Biochemist: The site is a largely helical surface where methionine, alanine and tryptophan lie among glutamates and arginines. How does an antibody cover the greasy parts while accommodating the charges? The target is a primase alpha helix C-terminal domain-containing protein from Enterobacteriaceae.

Target: NCHLFEMTRKWAYRAIRQGWPAFSQWLEAVIQRVEMYNASLPGPLSLAECRAIGKSIAKYTHRNFTPETFAQYVADTHTPEIQA

Starting Fv: VH: EVQLVESGPALVKPTQTLTLTCSFSGFSVEYSRVFISWIRQPPGKALEWLALIDLRPDSDYITYSSSLKTRLTISKDTSKSQVVLTMTNMDPVDTATYYCARVFKFELTGETFIFLWGRGTLVTVSS VL: QPVLTQPPSASGTPGQRVTISCSGSSSNIGSNSVSWYQQVPGTAPKLLIYGNSDRRSGVPDRFSGSKSATSASLAISGLQSEDEADYYCAASDSSLDNALVFGGGTKLTVL

Predicted complex (target, then binder):
Amino acid sequence: NCHLFEMTRKWAYRAIRQGWPAFSQWLEAVIQRVEMYNASLPGPLSLAECRAIGKSIAKYTHRNFTPETFAQYVADTHTPEIQA
Amino acid sequence: EVQLVESGPALVKPTQTLTLTCSFSGFSVEYSRVFISWIRQPPGKALEWLALIDLRPDSDYITYSSSLKTRLTISKDTSKSQVVLTMTNMDPVDTATYYCARVFKFELTGETFIFLWGRGTLVTVSS
Amino acid sequence: QPVLTQPPSASGTPGQRVTISCSGSSSNIGSNSVSWYQQVPGTAPKLLIYGNSDRRSGVPDRFSGSKSATSASLAISGLQSEDEADYYCAASDSSLDNALVFGGGTKLTVL
Repeated sequence: NCHLFEMTRKWAYRAIRQGWPAFSQWLEAVIQRVEMYNASLPGPLSLAECRAIGKSIAKYTHRNFTPETFAQYVADTHTPEIQA
Repeated sequence: EVQLVESGPALVKPTQTLTLTCSFSGFSVEYSRVFISWIRQPPGKALEWLALIDLRPDSDYITYSSSLKTRLTISKDTSKSQVVLTMTNMDPVDTATYYCARVFKFELTGETFIFLWGRGTLVTVSS
Repeated sequence: QPVLTQPPSASGTPGQRVTISCSGSSSNIGSNSVSWYQQVPGTAPKLLIYGNSDRRSGVPDRFSGSKSATSASLAISGLQSEDEADYYCAASDSSLDNALVFGGGTKLTVL
């Protein structure tokens, strides 16, 4: 599940910037992403575990990533990822 | 384990209506977001997407191939774990292997891709 | 004519690098991500690449995908005989009610 968490979190940091979605839309997208990654694992986690991971990532990212906070992040780090 | 199994007739006569059923298992439509598509492939030819349906019980989202839209109907019966495709007025050019597939669709990122394909079922249209 | 254009064939010898192109438009590849599928004759296709460049778990890292403007490319390095298959690109097309559109397929021969 650490692997699922890390893969989904890295995707979420990039994906949230592509529309700054409302929380309900975002939660559904993140959970779906966890389930996709989980389906490729040799020992898949339960649906309940996937939803818990997705909920955790969605809450954190939606709370902490906004257009304003991302603009500050770019200013602080000078990262080329903003172009993507 | 997620599984998708196509079923339907192997032989259909021209002008008849084809009905194909996709039986799915290994996920919960109430808790997982699942889209199902049908894709076909004439022998020795390219893949052609036909339709997509959202399995979420309170969704009526459906899309069809624009060139075949008037001939296609896709529906779901989640209580039977089935998706059904009908295609009217079959013609010998519609001879193909028909696949049921699980699709992931992430509207935010513009990603739509076929994650899992069924084994396919060959449908021959011949008099 | 398929909406996405692929060369009908490609070939290489074992160990070589081969690329397969996929050309589209602003309404498909330009606005939406590309996925790639491998089909060994007699079998169903299977997903190789999604999101332009992400590999499906279990796909060797010698397969890579990229996208620039309205075109996409699948690269296979270290070509092996089991790579002989048909390869298809796909993307959603906004002008076609978000229908998924495929390329015409490329038959890869390993010499």

Structural biologist: Every structure and binding outcome here is computed from a model of the complex, and none is measured. HC and LC mean the antibody's heavy and light chains, each numbered sequentially.

Biochemist: The first candidate has glutamate in place of HC Tyr31, which makes a backbone hydrogen bond with target Arg51, and isoleucine in place of HC Phe113, which rests on target Met36.

Structural biologist: It is predicted to strengthen binding and becomes the running best. Glu31 meets target Leu47, Ile113 keeps Met36, and HC Phe106 now reaches Met36 too. Packing may improve, though neither replacement is isolated.

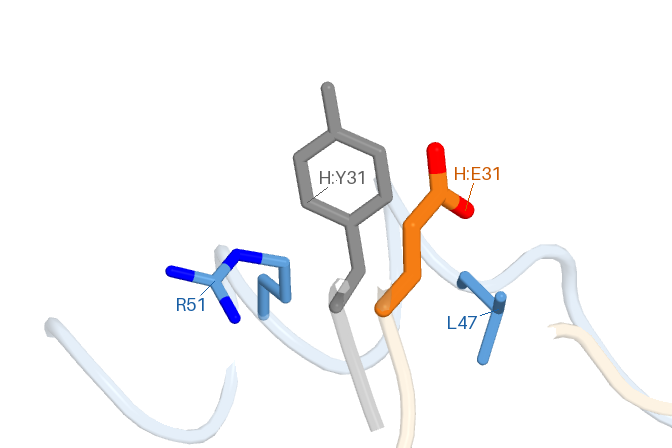
Glutamate in place of HC Tyr31 near target Leu47 and Arg51, with the old side chain gray, the new orange and target residues blue. Only one of the repeated predictions is pictured each time, with dashes for its possible hydrogen bonds; a bond that most other predictions lack is treated as absent in the text.

Biochemist: What about glutamate in place of HC Arg56, a salt-bridge partner of target Glu28, with threonine in place of HC Arg102, which grazes target Glu35?

Structural biologist: That is predicted to diminish binding. Neither newcomer holds a contact, and HC Ser32 loses its hydrogen bond to Glu35. Removing positive charge beside these acids probably hurts.

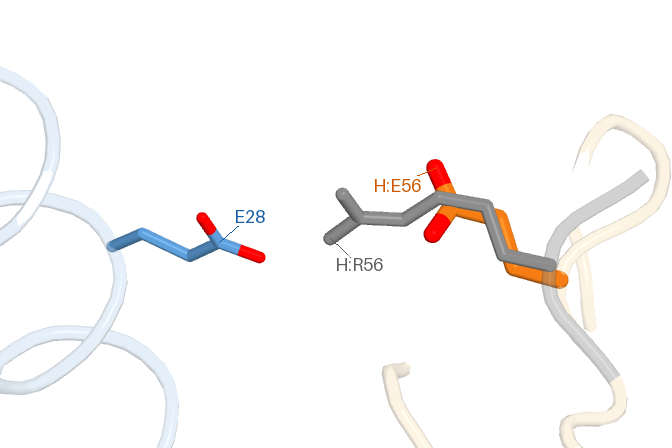
Glutamate in place of HC Arg56, with target Glu28.

Biochemist: HC Arg33 pairs with target Glu28 and lies against Gln32, while HC Thr109 touches target Trp11 and Ala15. Suppose they become lysine and serine, respectively?

Structural biologist: Binding is predicted to weaken greatly. The pose shifts, Lys33 pairs with target Glu35 instead, and HC Arg56 loses Glu28. Ser109 has no stable contact, perhaps for want of threonine's methyl group.

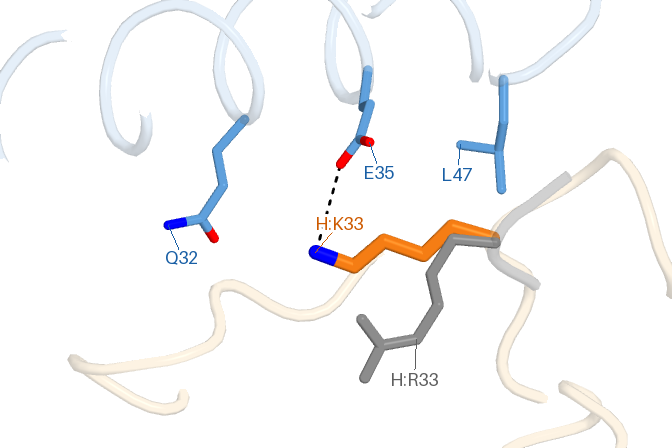
Lysine in place of HC Arg33 near target Gln32, Glu35 and Leu47, with the old binder overlaid on the new pose.

Biochemist: And methionine in place of HC Phe106, which covers target Gln32, Arg33 and Met36, with glycine in place of LC Ser57, which brushes target Ser40?

Structural biologist: The pair is predicted to diminish binding sharply. Met106 keeps those neighbors and Gly57 makes a backbone hydrogen bond with Ser40, but HC Glu31 slips off target Leu47 and HC Thr109 off Ala15. A flexible chain may substitute poorly for a flat ring.

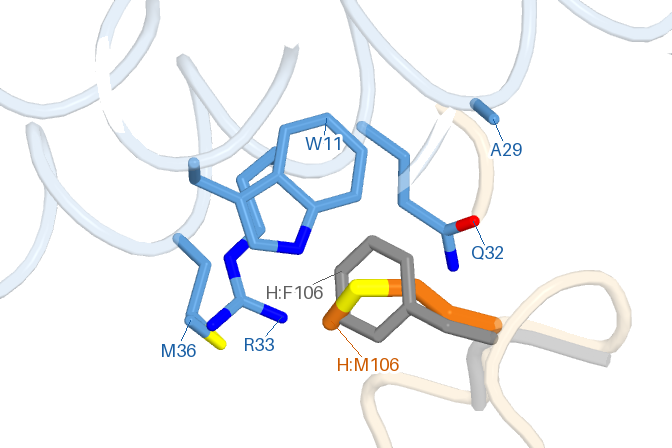
Methionine in place of HC Phe106, with target Gln32, Arg33 and Met36.

Biochemist: Take threonine in place of HC Arg33, the partner of target Glu28 and Gln32, and alanine in place of LC Ser57, at the edge of target Ser40.

Structural biologist: Predicted binding is essentially unchanged, so the running best stands. Thr33 retains Gln32, and Ala57 still skims Ser40. The lost salt bridge seems dispensable, possibly because HC Arg56 still pairs with Glu28.

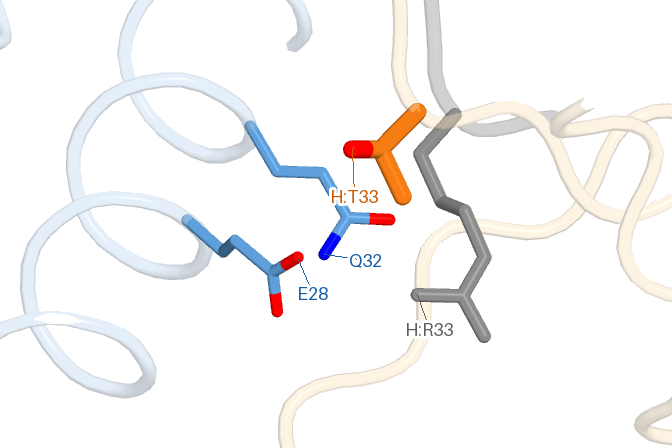
Threonine in place of HC Arg33, with target Glu28 and Gln32.

Biochemist: HC Glu111 forms a salt bridge with target Arg33, and HC Phe115 lies over target Met36 and Ala39. What if they become phenylalanine and tryptophan?

Structural biologist: This candidate is predicted to weaken binding severely, and no reliable pose emerges. Lost charge pairing or added bulk could be responsible.

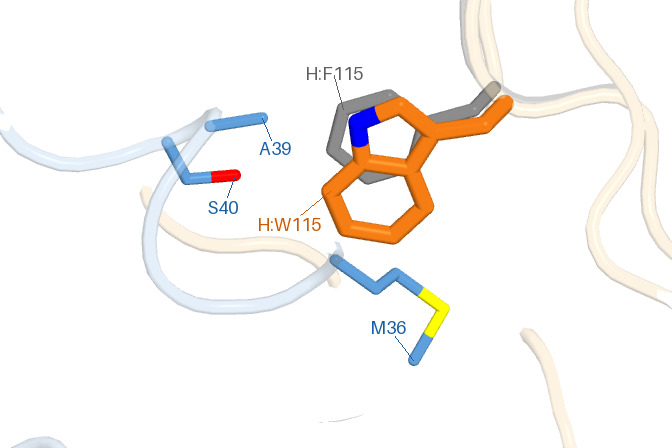
Tryptophan in place of HC Phe115, with target Met36, Ala39 and Ser40.

Biochemist: How about combining methionine in place of HC Phe106, over target Gln32, Arg33 and Met36, with serine in place of HC Thr109, beside target Trp11 and Ala15?

Structural biologist: Together they are predicted to diminish binding greatly. Met106 keeps its neighbors, but Ser109 disengages, and HC Arg33 and Phe104 leave target Gln32. Both original side chains may help seat the loop, though neither is changed alone.

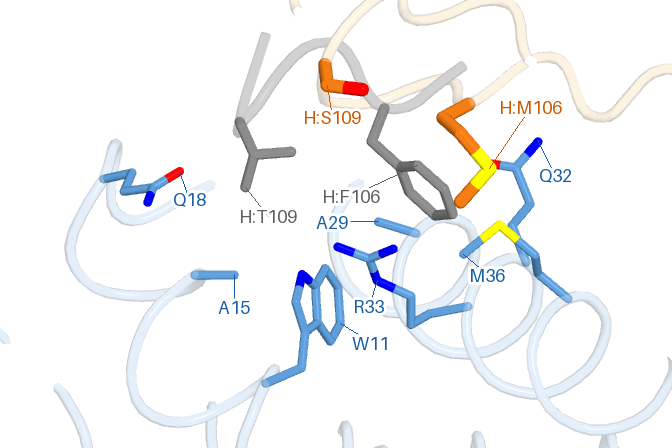
Methionine in place of HC Phe106 and serine in place of HC Thr109, with target Trp11, Ala15, Gln32, Arg33 and Met36.

Biochemist: Consider aspartate in place of HC Glu31, against target Leu47, and histidine in place of HC Phe104, against target Gln32, Glu35 and Met36.

Structural biologist: Here binding is predicted to weaken markedly. Asp31 still touches Leu47, whereas His104 retains only Met36. The smaller, more polar ring probably covers this helix less well.

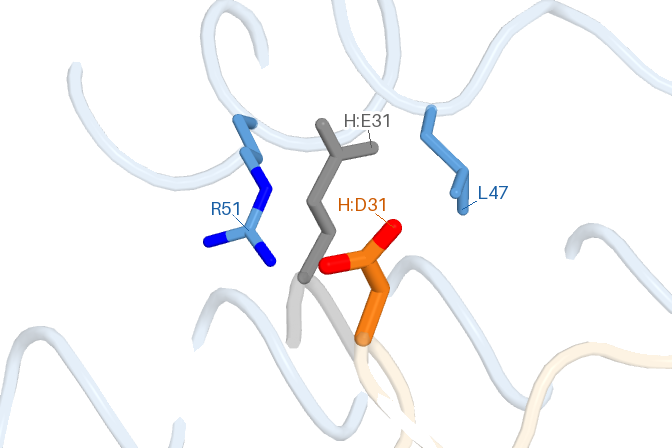
Aspartate in place of HC Glu31, with target Leu47 and Arg51.

Biochemist: HC Leu108 nestles among target Gln18, Gly19, Pro21 and Trp26, and LC Asp54 forms salt bridges with target Arg14 and Arg33. What happens with serine and tyrosine there, respectively?

Structural biologist: They are predicted to diminish binding drastically, leaving the pose uncertain. Serine would likely underfill that largely nonpolar niche, and tyrosine cannot balance the arginines' charge.

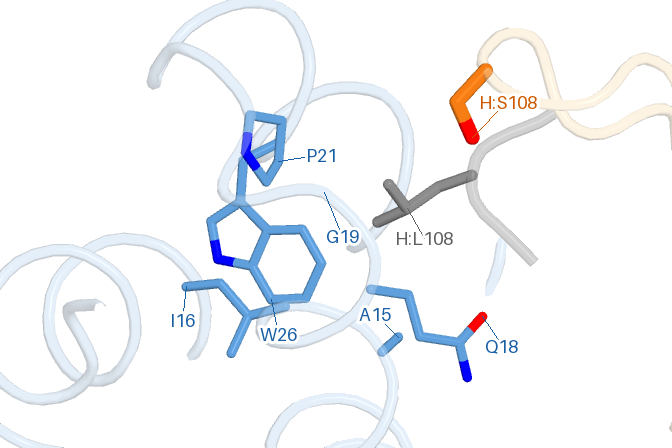
Serine in place of HC Leu108, overlaid on the earlier pose, with target Gln18, Gly19, Pro21 and Trp26.

Biochemist: And tyrosine in place of HC Phe35, marginally touching target Gln32, with leucine in place of HC Phe106, over target Gln32, Arg33 and Met36?

Structural biologist: The candidate is predicted to weaken binding greatly and has no dependable pose. That fits a preference for a ring at HC 106, although the added hydroxyl could also matter.

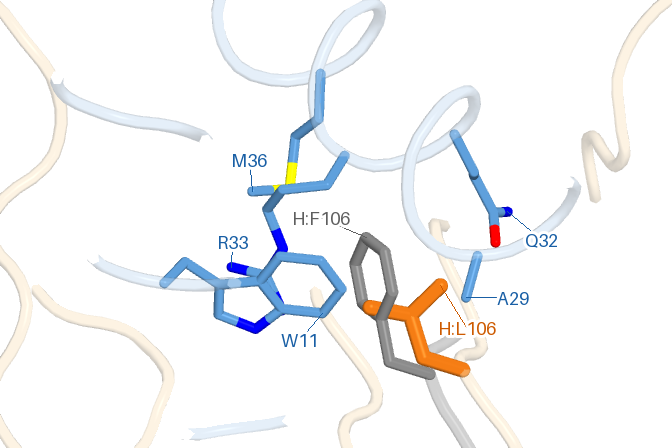
Leucine in place of HC Phe106, with target Gln32, Arg33 and Met36.

Biochemist: Suppose we put asparagine in place of HC Arg33, which contacts target Glu28 and Gln32, and glutamine in place of HC Glu111, which pairs with target Arg33.

Structural biologist: Binding is predicted to diminish steeply, with no trustworthy placement. Since threonine is tolerated at HC 33, suspicion falls on the lost charge at HC 111, though asparagine may bring its own problems.

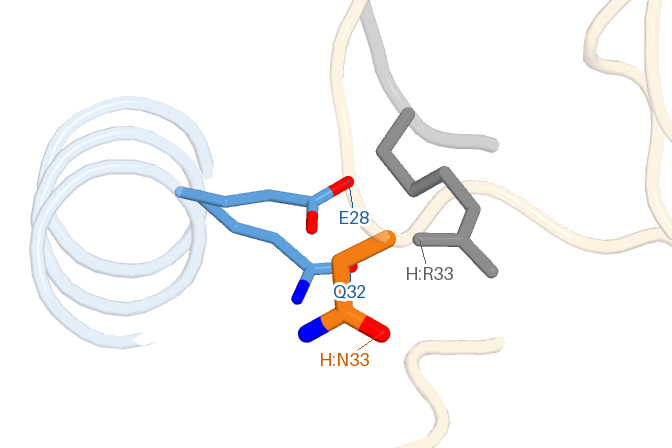
Asparagine in place of HC Arg33, overlaid on the earlier pose, with target Glu28 and Gln32.

Biochemist: What of threonine in place of LC Tyr50, a framework residue against target Met36, and aspartate in place of LC Arg56, which skims target Ser40?

Structural biologist: These replacements are predicted to weaken binding heavily, and the pose is unresolved. Threonine may be too short to cover Met36, but the charge reversal could contribute.

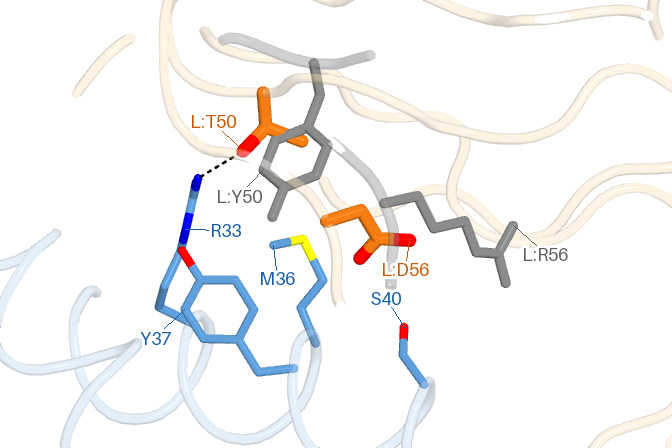
Threonine in place of LC Tyr50 and aspartate in place of LC Arg56, with target Met36 and Ser40.

Biochemist: HC Leu55 has no lasting target contact, while HC Phe115 covers target Met36 and Ala39. How do valine and tyrosine fare there?

Structural biologist: They are predicted to leave binding about level, and are not kept. Val55 stays clear of the target. Tyr115 preserves the packing and adds a hydrogen bond to target Ser40, which perhaps only repays the water it displaces.

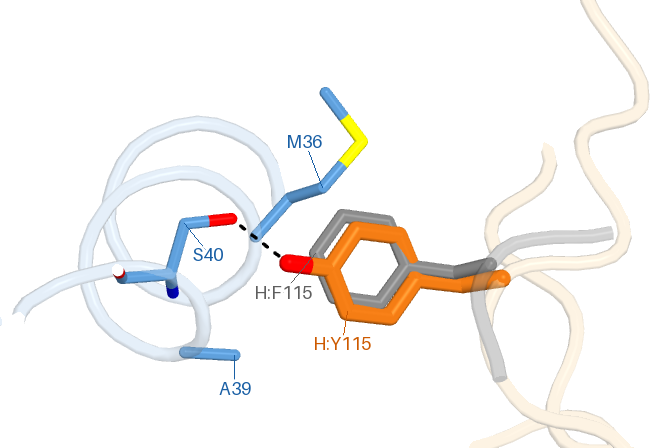
Tyrosine in place of HC Phe115, with target Met36, Ala39 and Ser40.

Biochemist: Then take isoleucine in place of HC Leu108, among target Gln18, Gly19, Pro21 and Trp26, and leucine in place of HC Ile114, which holds no target contact.

Structural biologist: This is predicted to boost binding, making it the running best. Ile108 trades Gly19 for target Ala15 and keeps the rest. Its branching may suit the niche better, though Leu114, still without a contact, could help shape the loop.

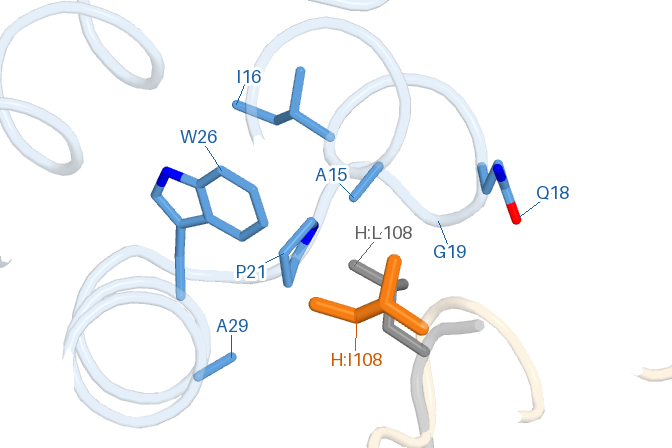
Isoleucine in place of HC Leu108, with target Ala15, Gln18, Pro21 and Trp26.

Biochemist: What about aspartate in place of HC Phe104, on target Gln32 and Met36, with leucine in place of LC Arg56, just touching target Ser40?

Structural biologist: That combination is predicted to diminish binding profoundly, with no credible pose. A carboxylate is probably ill suited to covering methionine, although LC Arg56 may matter more than its light contact suggests.

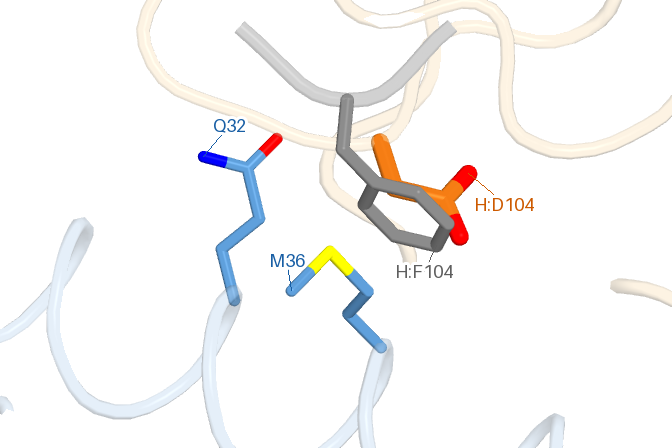
Aspartate in place of HC Phe104, overlaid on the earlier pose, with target Gln32 and Met36.

Biochemist: HC Glu31 now touches target Leu47 and makes a backbone hydrogen bond with Arg51, while HC Arg102 grazes target Ala39. What if they become arginine and aspartate?

Structural biologist: Predicted binding hardly moves, and the running best stays. Arg31 brushes target Glu35, Asp102 holds no contact, and HC Phe104 and Lys105 lose target Gln32. HC Glu30 takes over Leu47, which may partly compensate.

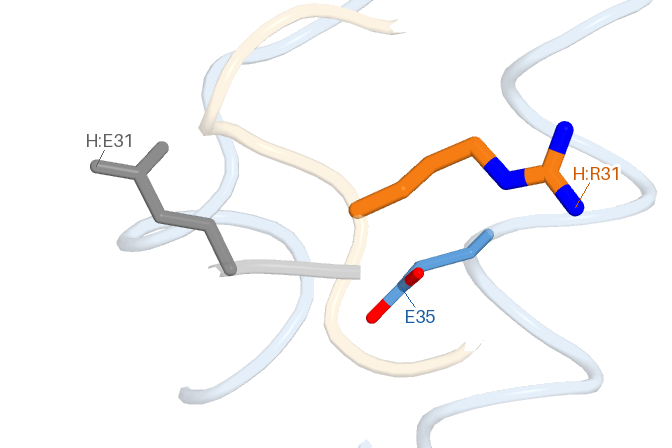
Arginine in place of HC Glu31 near target Glu35, with the old binder overlaid on the new pose.

Biochemist: Which design comes out best overall?

Structural biologist: The one carrying HC Glu31, Ile108, Ile113 and Leu114. It is predicted to strengthen binding over the start, with a confidently modeled interface.

Final Fv: VH: EVQLVESGPALVKPTQTLTLTCSFSGFSVEESRVFISWIRQPPGKALEWLALIDLRPDSDYITYSSSLKTRLTISKDTSKSQVVLTMTNMDPVDTATYYCARVFKFEITGETILFLWGRGTLVTVSS VL: QPVLTQPPSASGTPGQRVTISCSGSSSNIGSNSVSWYQQVPGTAPKLLIYGNSDRRSGVPDRFSGSKSATSASLAISGLQSEDEADYYCAASDSSLDNALVFGGGTKLTVL

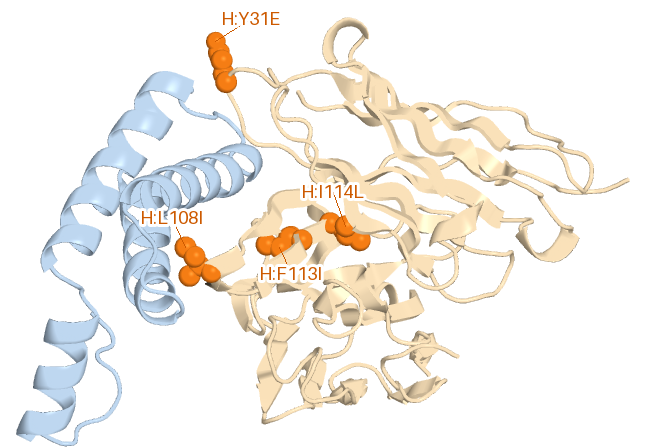
The final complex, with the target pale blue, the binder pale orange and side chains that differ from the start as orange spheres.

Biochemist: So what does this target want?

Structural biologist: With the caveat that replacements come in pairs, the predictions favor nonpolar cover around target Met36 and Gln32: phenylalanine at HC 104 and 106, isoleucine at HC 113, phenylalanine or tyrosine at HC 115, and tyrosine at LC 50. They favor a branched hydrophobe at HC 108 against target Pro21 and Trp26, and threonine at HC 109 beside target Trp11 and Ala15.

Around that core, they favor acids at HC 111 and LC 54 for the target's arginines, and HC Arg56 for target Glu28. HC 31 is more permissive, and HC 33 accepts threonine. They argue against shrinking the core side chains, making them polar, or removing those three charges, and an extra hydrogen bond need not raise predicted binding.